Student: The target is a bacterial Knr4/Smi1-like domain-containing protein.

Target sequence: MQENKFRPESYRECKMCNIDLGKYHDRIKAAYEASAFTEGIRPETEGDIKKFEANYASIPSDYRWLLLNLGGCYLAEPWIFDLKELEENYTIFEEAYEEYMSECEHGPAFPVGGLGDGSIVFIDLESGKVRGYNNDYSDLEEIAESFSELILDLVEQVESFS

Starting minibinder: MTAKDQLLISQARVVLGRYGYPDKSREALEAKDKGDGVREYLIEIVDEVLAEAEDPDARAALTILRAKIAA

Co-folded model of the target and the binder:
């Protein structure tokens, strides 16, 4: 019991482990506007997010905030899925990650984005860390200490050119 | 290589990877070794993909990316 690596409530609801992205809303928005490649800022609706969550899984709170306020994030690598991309990739990731888990000891994960080499970027729900998994190479990569830290790092990369 | 060039490499990798060109995305990382030729190398990769890409969303994103690299 005490060595159970799976403690969803404790980790998924640990607000003290995450940066509050809401405090940075205007700064993140400015970075999106400076770097939009195609669609710009496209916030998701609460209804569409709730529909996804009813069909698949609860979206981690800082990612959910991003989707509701700004949508997907395409500032730099890794990119962060909008809700459509998340739905398209969720089952693919779940199947690939479960196959990976059969060979390794890993807790539950939530997919959030991609890397150019085809890796899927995910939140390790036990630790809150952001990692990448490349199904073609069965390789795991450490990306950030948390989702919120990743978003601010992407913003800082864009800001370094202003 | 400038910080702007590093961001352009990363953004090229985002567009290429997001739209299903992971081999080209891997090639784009090699731009960091091109010295003054970073942008020219990235444009060559983008143009190679534009020559064959049929997805309108991919083409639109690559066109915008190309303009940013060339500016």
């Amino acid at each position: 019991m005490q060595e159970n690596k799976f403690r969803p409530e404790s980790y998924r609801e640990c607000k003290m482990c995450n940066i509050d992205l809401g405090k940075y809303h205007d700064r993140i928005k400015a970075a999106y506007e400076a770097s939009a490649f195609t669609e710009g800022i496209r916030p998701e609706t609460e209804g569409d997010i709730k529909k996804f969550e009813a069909n698949y899984a609860s979206i981690p709170s800082d990612y959910r905030w991003l989707l509701l306020n700004l949508g997907g994030c395409y500032l730099a690598e890794p990119w962060i899925f909008d809700l459509k991309e998340l739905e398209e990739n969720y089952t693919i990731f779940e199947e690939a990650y479960e196959e990976y888990m059969s060979e390794c000891e890993h807790g539950p994960a939530f997919p959030v984005g991609g890397l150019g080499d085809g890796s899927i970027v995910f939140i390790d729900l036990e630790s809150g860390k952001v990692r990448g998994y490349n199904n073609d190479y069965s390789d795991l990569e450490e990306i950030a200490e948390s989702f919120s830290e990743l978003i601010l790092d992407l913003v800082e990369q864009v800001e370094s050119f202003s | 290589m400038t910080a702007k060039d590093q961001l352009l490499i990363s953004q090229a990798r985002v567009v290429l990877g997001r739209y299903g060109y992971p081999d080209k995305s891997r090639e784009a990382l090699e731009a960091k070794d091109k010295g003054d030729g970073v942008r020219e190398y990235l444009i060559e990769i983008v143009d190679e993909v534009l020559a064959e890409a049929e997805d309108p969303d991919a083409r639109a994103a690559l066109t915008i990316l190309r303009a940013k690299i060339a500016a």

Tutor: Every structure here, and every gain, loss or tie in binding, is computed rather than measured.

Student: Binder Leu7 rests against target Gln157 and Phe161. Binder Arg18 lies on target Tyr74 and Trp79, hydrogen-bonds to Tyr74 and forms a salt bridge with Glu85. Where does Leu7→Ala/Arg18→Lys fall: stronger binder, weaker binder or no change?

Tutor: A far weaker binder, by prediction, with no reliable pose. Alanine offers less hydrophobic surface, and lysine keeps the charge but lacks arginine's flat, hydrogen-bonding guanidinium group. Either loss could be responsible.

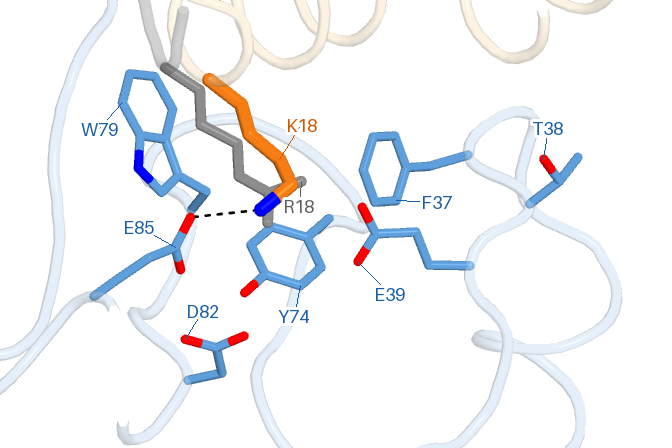
Arg18→Lys near target Tyr74, Trp79 and Glu85, with the old side chain gray, the new one orange and target residues blue. In every panel, a dashed line is a polar contact in that particular model; a bond that most other predictions lack is treated as absent in the text.

Student: Binder Arg13 forms a salt bridge with target Glu77, and binder Arg26 leans on target Asp117. Does Arg13→Thr/Arg26→Lys tend to improve or spoil binding?

Tutor: It is predicted to spoil it badly. Lys26 still meets Asp117, but Thr13 hardly reaches Glu77. The lost salt bridge is the likelier cause, though the mutations aren't separated.

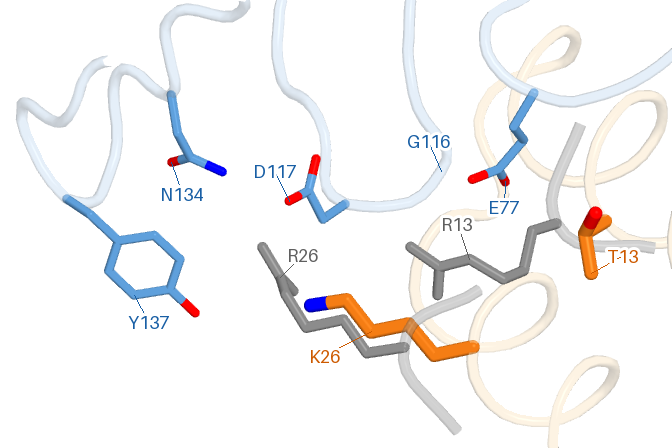
Arg13→Thr/Arg26→Lys near target Glu77, Gly116 and Asp117.

Student: Binder Ala3 grazes target Phe161, and binder Gly17 grazes target Trp79 and Gly116. Would Ala3→Trp/Gly17→Gln bind more weakly than the starting design, or more strongly?

Tutor: Far more weakly, the predictions suggest. No dependable pose emerges, so I can only infer that one or both positions lack room for these larger side chains.

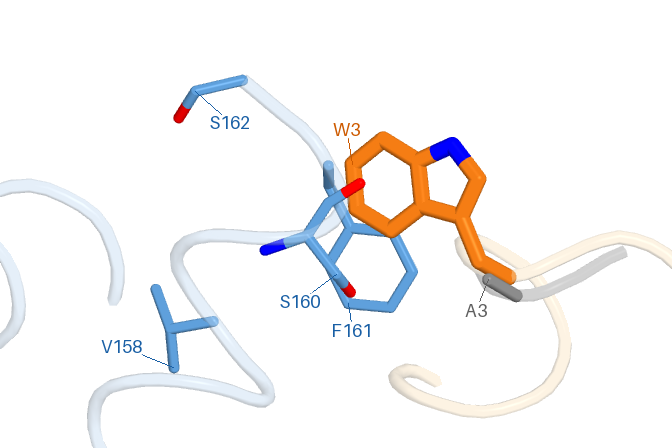
Ala3→Trp laid onto the earlier design's pose, near target Val158 and Phe161.

Student: On the binder's fourth helix, Thr63 has no lasting target contact, and Lys68 just brushes the target stretch from Ala34 to Phe37. Is the binder improved by Thr63→Arg/Lys68→Glu?

Tutor: It appears so in the predictions, and this becomes the best design so far. Arg63 makes no stable contact, while Glu68 settles against target Ala36 and Phe37. That closer fit may explain the gain, but the credit belongs to the pair.

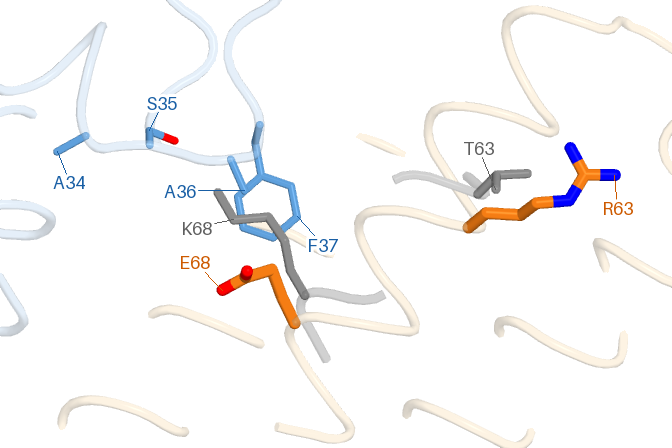
Thr63→Arg/Lys68→Glu with target Ala34, Ser35, Ala36 and Phe37.

Student: With binder Glu68 now on target Ala36 and Phe37, how would you class Glu68→Phe: stronger, weaker or unchanged?

Tutor: Much weaker, as computed. Phe68 keeps both neighbors and adds target Phe161, so the contacts don't explain the drop. The ring may be too bulky, or the negative charge may matter. Touching more of the target doesn't guarantee a better design.

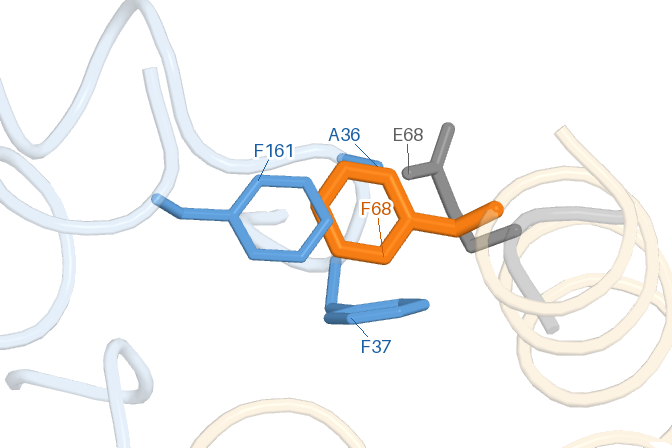
Glu68→Phe near target Ala36, Phe37 and Phe161.

Student: Binder Leu7 touches target Gln157 and Phe161, and binder Tyr19 hydrogen-bonds to target Glu39. Does Leu7→Gln/Tyr19→Phe help or harm binding?

Tutor: It harms predicted binding severely. Gln7 retains only Phe161, and Phe19, lacking the hydroxyl, loses the hydrogen bond. Binder Lys4 also leaves target Phe161, and binder Ser10 and Ser25 lose hydrogen bonds to the target backbone, which suggests a wider loosening.

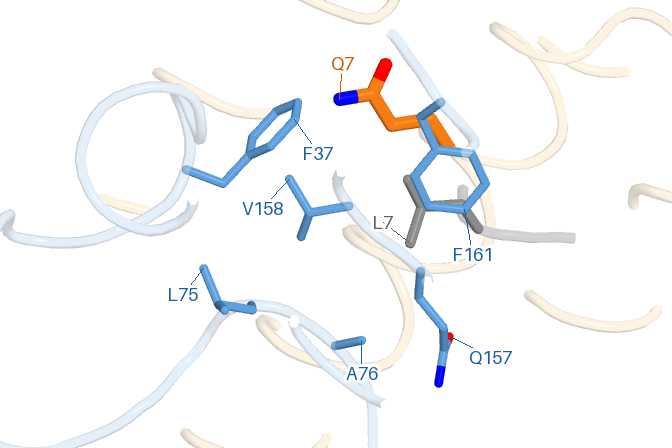
Leu7→Gln near target Gln157, Val158 and Phe161.

Student: Binder Lys4 lies on target Phe161. Binder Arg18 holds target Tyr74 and Trp79 and here pairs with both Glu39 and Glu85. Would Lys4→Met/Arg18→Tyr be weaker or stronger than the best design so far?

Tutor: Far weaker is the expectation, and its placement is uncertain. Tyrosine cannot form those salt bridges. Both variants replacing Arg18 fare poorly, hinting that arginine matters, although each carries another mutation.

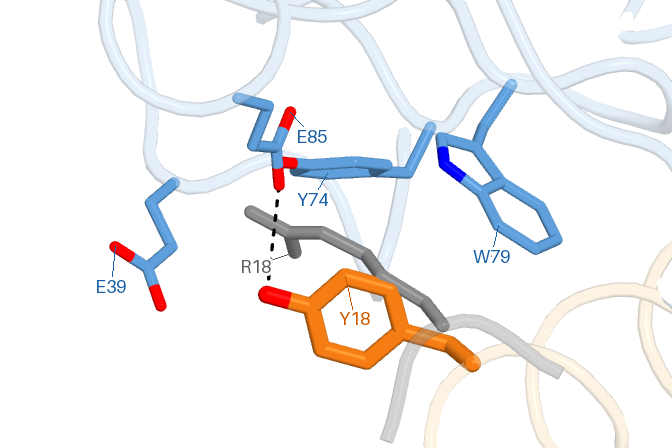
Arg18→Tyr near target Glu39, Tyr74, Trp79 and Glu85.

Student: Neither Asp5 nor Ala67 of the binder consistently touches the target. Is Asp5→Glu/Ala67→Glu an improvement?

Tutor: The predictions say so, and both mutations are carried forward. Neither glutamate makes a lasting contact, so the interface offers no explanation. Glutamate suits a helix better than aspartate does, which might steady the first helix.

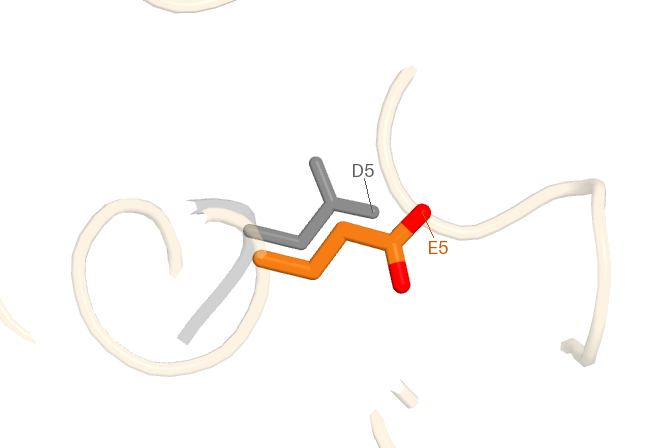
Asp5→Glu, with no target residue close enough to be drawn.

Student: Binder Lys4 sits on target Phe161, and binder Glu68 on target Ala36 and Phe37. Is Lys4→Glu/Glu68→Lys a stronger binder, a weaker one or no different?

Tutor: A weaker one, as modelled. Glu4 still meets Phe161. Lys68 keeps Phe37 and trades Ala36 for a hydrogen bond to the backbone of target Ser35, while binder Leu7 shifts from target Val158 to Gln157. This fits a preference for Glu68, though Glu4 may contribute.

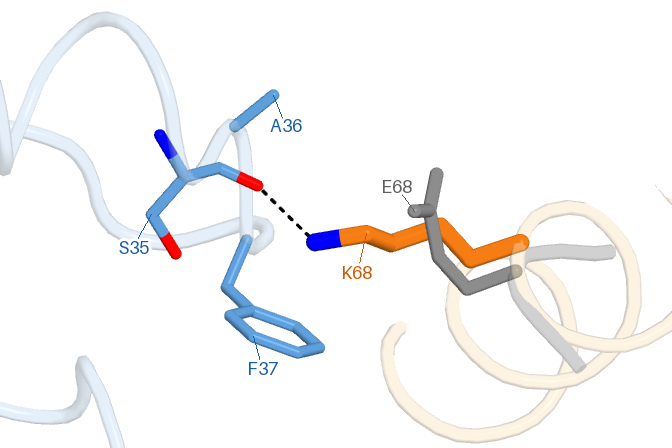
Glu68→Lys near target Ser35, Ala36 and Phe37.

Student: Binder Ile64 also nestles against target Ala36 and Phe37. Does Ile64→Val tend to improve binding or spoil it?

Tutor: It seems to do neither in the predictions, so Ile64 stays. Valine keeps both contacts, suggesting that isoleucine's extra carbon adds little.

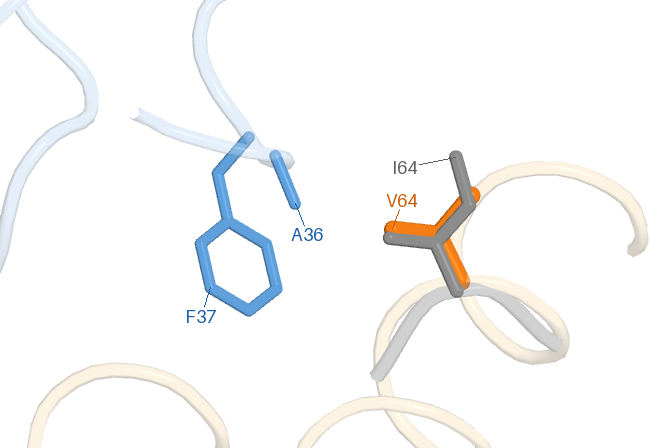
Ile64→Val beside target Ala36 and Phe37.

Student: Binder Val14 fits against target Ala76, Glu77 and Trp79, while binder Pro22 skims target Gly116 and Asp117. Would Val14→Thr/Pro22→Glu bind less tightly or more?

Tutor: Much less tightly, by prediction. Thr14 hydrogen-bonds to the backbone of Ala76 and Glu77, and Glu22 makes only glancing contact. Binder Leu7 loses target Val158, and binder Glu68 loses target Ala36. The new bonds may not repay burying a hydroxyl, and Asp117 may repel Glu22.

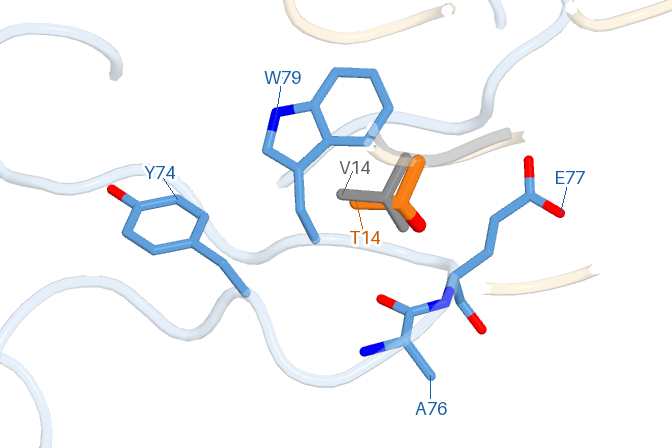
Val14→Thr near target Tyr74, Ala76, Glu77 and Trp79.

Student: Binder Ser10 hydrogen-bonds to the backbone of target Glu77, whose side chain pairs with binder Arg13. Does Ser10→Lys/Arg13→Tyr make a better binder?

Tutor: Apparently not; computed binding worsens sharply, with no trustworthy pose. Tyrosine gives up the charge pair and lysine may not fit serine's space, so both holds on Glu77 are probably lost.

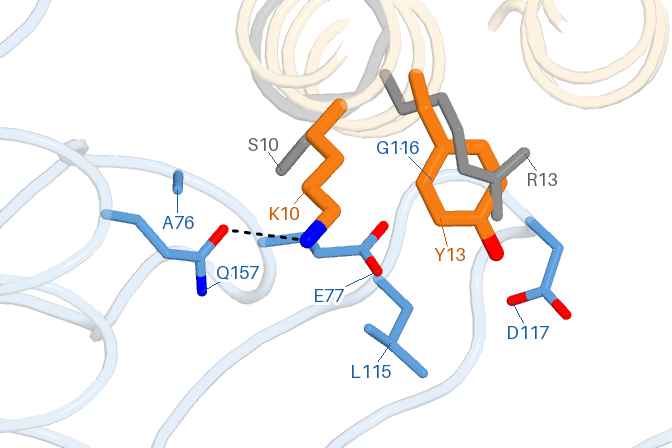
Ser10→Lys/Arg13→Tyr near target Ala76, Glu77 and Gly116.

Student: Take binder Lys4 on target Phe161 again, and binder Glu68 on target Ala36 and Phe37. Which bin suits Lys4→Ile/Glu68→Asp: stronger, weaker or no change?

Tutor: Weaker, by a wide predicted margin. Ile4 keeps Phe161, but Asp68 scarcely reaches its neighbors, and binder Leu7 loses target Val158. Since aspartate preserves the charge, length may matter at position 68, though Ile4 could share the blame.

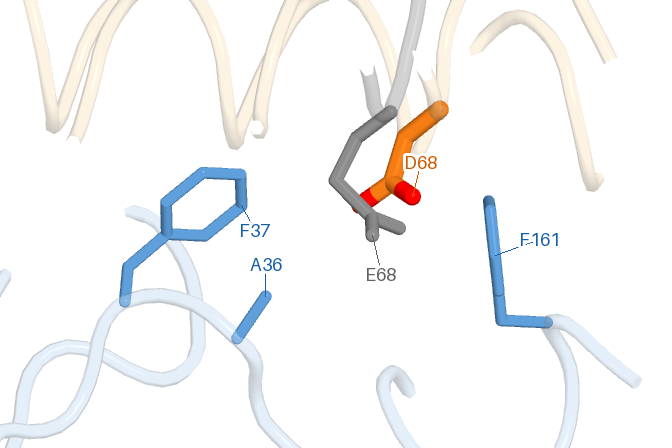
Glu68→Asp near target Ala36, Phe37 and Phe161.

Student: Binder Ser25, on the second helix, touches target Gly116 and hydrogen-bonds to its backbone. Is Ser25→Gly likely to help binding or hurt it?

Tutor: It is predicted to help, and this becomes the best design so far. Gly25 loses the bond and only brushes Gly116, so its contacts don't account for the gain. Removing the side chain perhaps lets the helix sit more comfortably against that target loop.

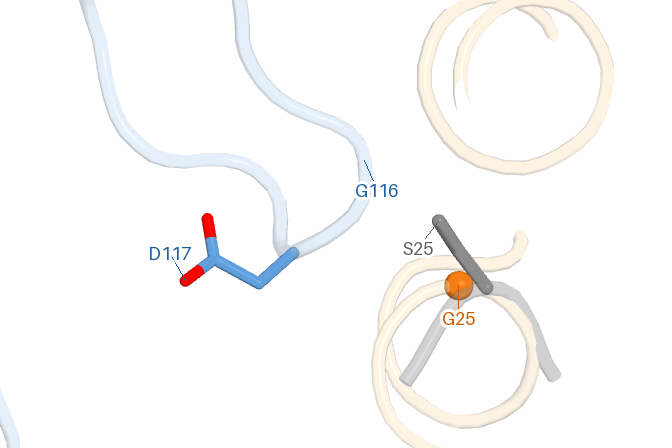
Ser25→Gly near target Gly116 and Asp117.

Student: Binder Ser10 bonds to the backbone of target Glu77, and binder Pro22 now rests on target Asp117. Would Ser10→Met/Pro22→Tyr bind more weakly or more strongly?

Tutor: Far more weakly, as modelled. Met10 touches Glu77 without the hydrogen bond, Tyr22 lies on target Asp117 and Gly118, and binder Arg18 loses its hydrogen bond to target Tyr74. Added bulk at either site may nudge the binder out of place.

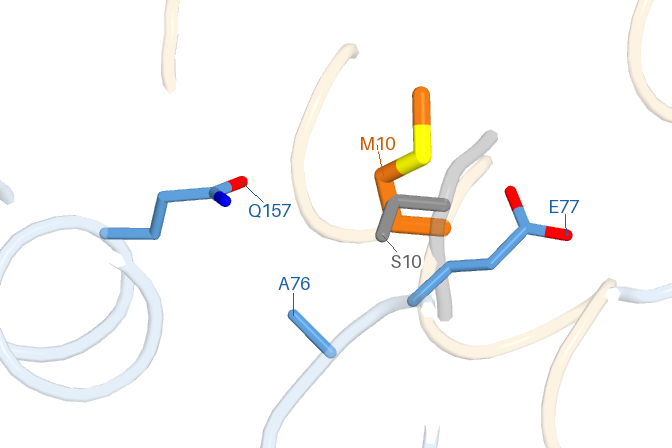
Ser10→Met near target Ala76, Glu77 and Gln157.

Student: Binder Thr2, in a loop, has no regular target contact, while binder Ile64 meets target Ala36 and Phe37. Is the binder improved by Thr2→Ser/Ile64→Val?

Tutor: It appears not; predicted binding is about the same, and neither mutation is kept. Ser2 forms no lasting contact and Val64 keeps both neighbors, again suggesting that valine suffices.

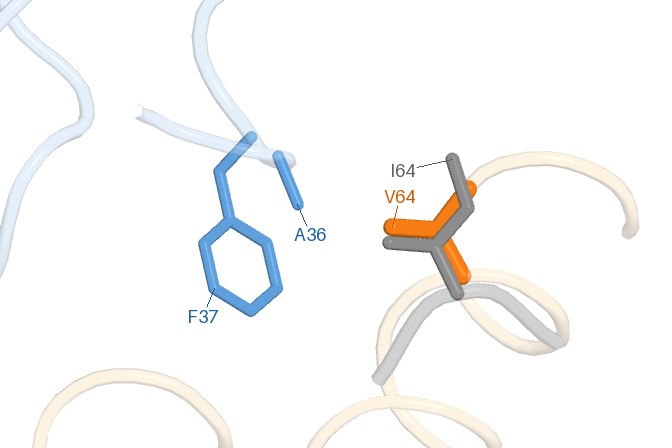
Ile64→Val with target Ala36 and Phe37.

Student: Binder Tyr21, in a loop, only skims target Gly116. Does Tyr21→Arg count as stronger, weaker or no change?

Tutor: No real change is predicted, so Tyr21 stays. Arg21 touches Gly116 just as lightly, and so marginal a position probably has little influence.

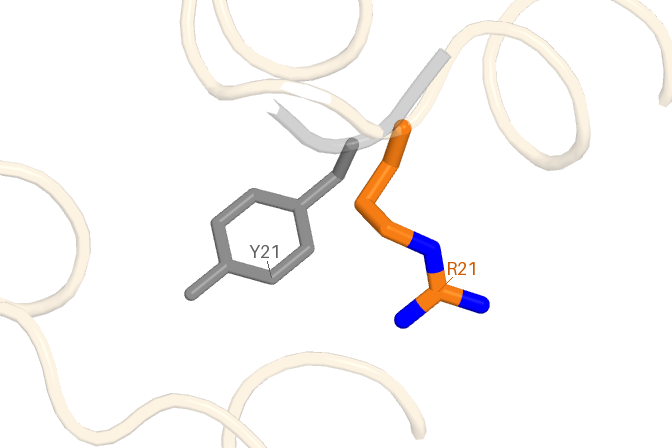
Tyr21→Arg, with no target residue near enough to be drawn.

Student: Which design is best overall?

Tutor: The one carrying Asp5→Glu/Ser25→Gly/Thr63→Arg/Ala67→Glu/Lys68→Glu. It is predicted to bind far better than the start, with a confidently modelled interface.

Final sequence: MTAKEQLLISQARVVLGRYGYPDKGREALEAKDKGDGVREYLIEIVDEVLAEAEDPDARAALRILREEIAA

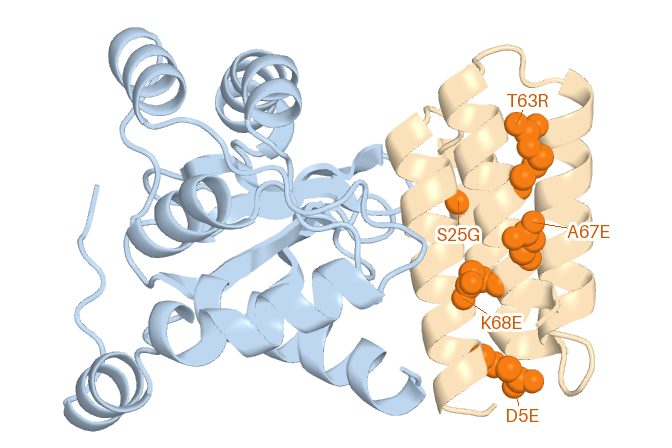
The whole final complex, with the target pale blue, the binder pale orange and side chains that differ from the start as orange spheres.

Student: What does this target want from a binder?

Tutor: The predictions favor a first helix that combines hydrophobic packing with well-placed polar groups. Binder Ala3, Lys4 and Leu7 gather around target Phe161, binder Val14 meets target Ala76 and Trp79, and binder Gln11 and Val15 cover target Phe37. The binder's small Ser10 and its Gln11 hydrogen-bond to the target backbone at Glu77 and Leu75, while its Arg13 and Arg18 pair with target Glu77 and Glu85.

On the second helix, they favor glycine over serine at position 25, with binder Pro22 and Arg26 meeting target Asp117. On the fourth, they favor isoleucine or valine at 64 and glutamate at 68, against target Ala36 and Phe37.

They disfavor phenylalanine at binder position 68. Less certainly, because these mutations come in pairs, they argue against replacing Arg13 or Arg18, shrinking Leu7 or Glu68, making positions 7 or 14 polar, and adding bulk at 3, 10, 17 or 22.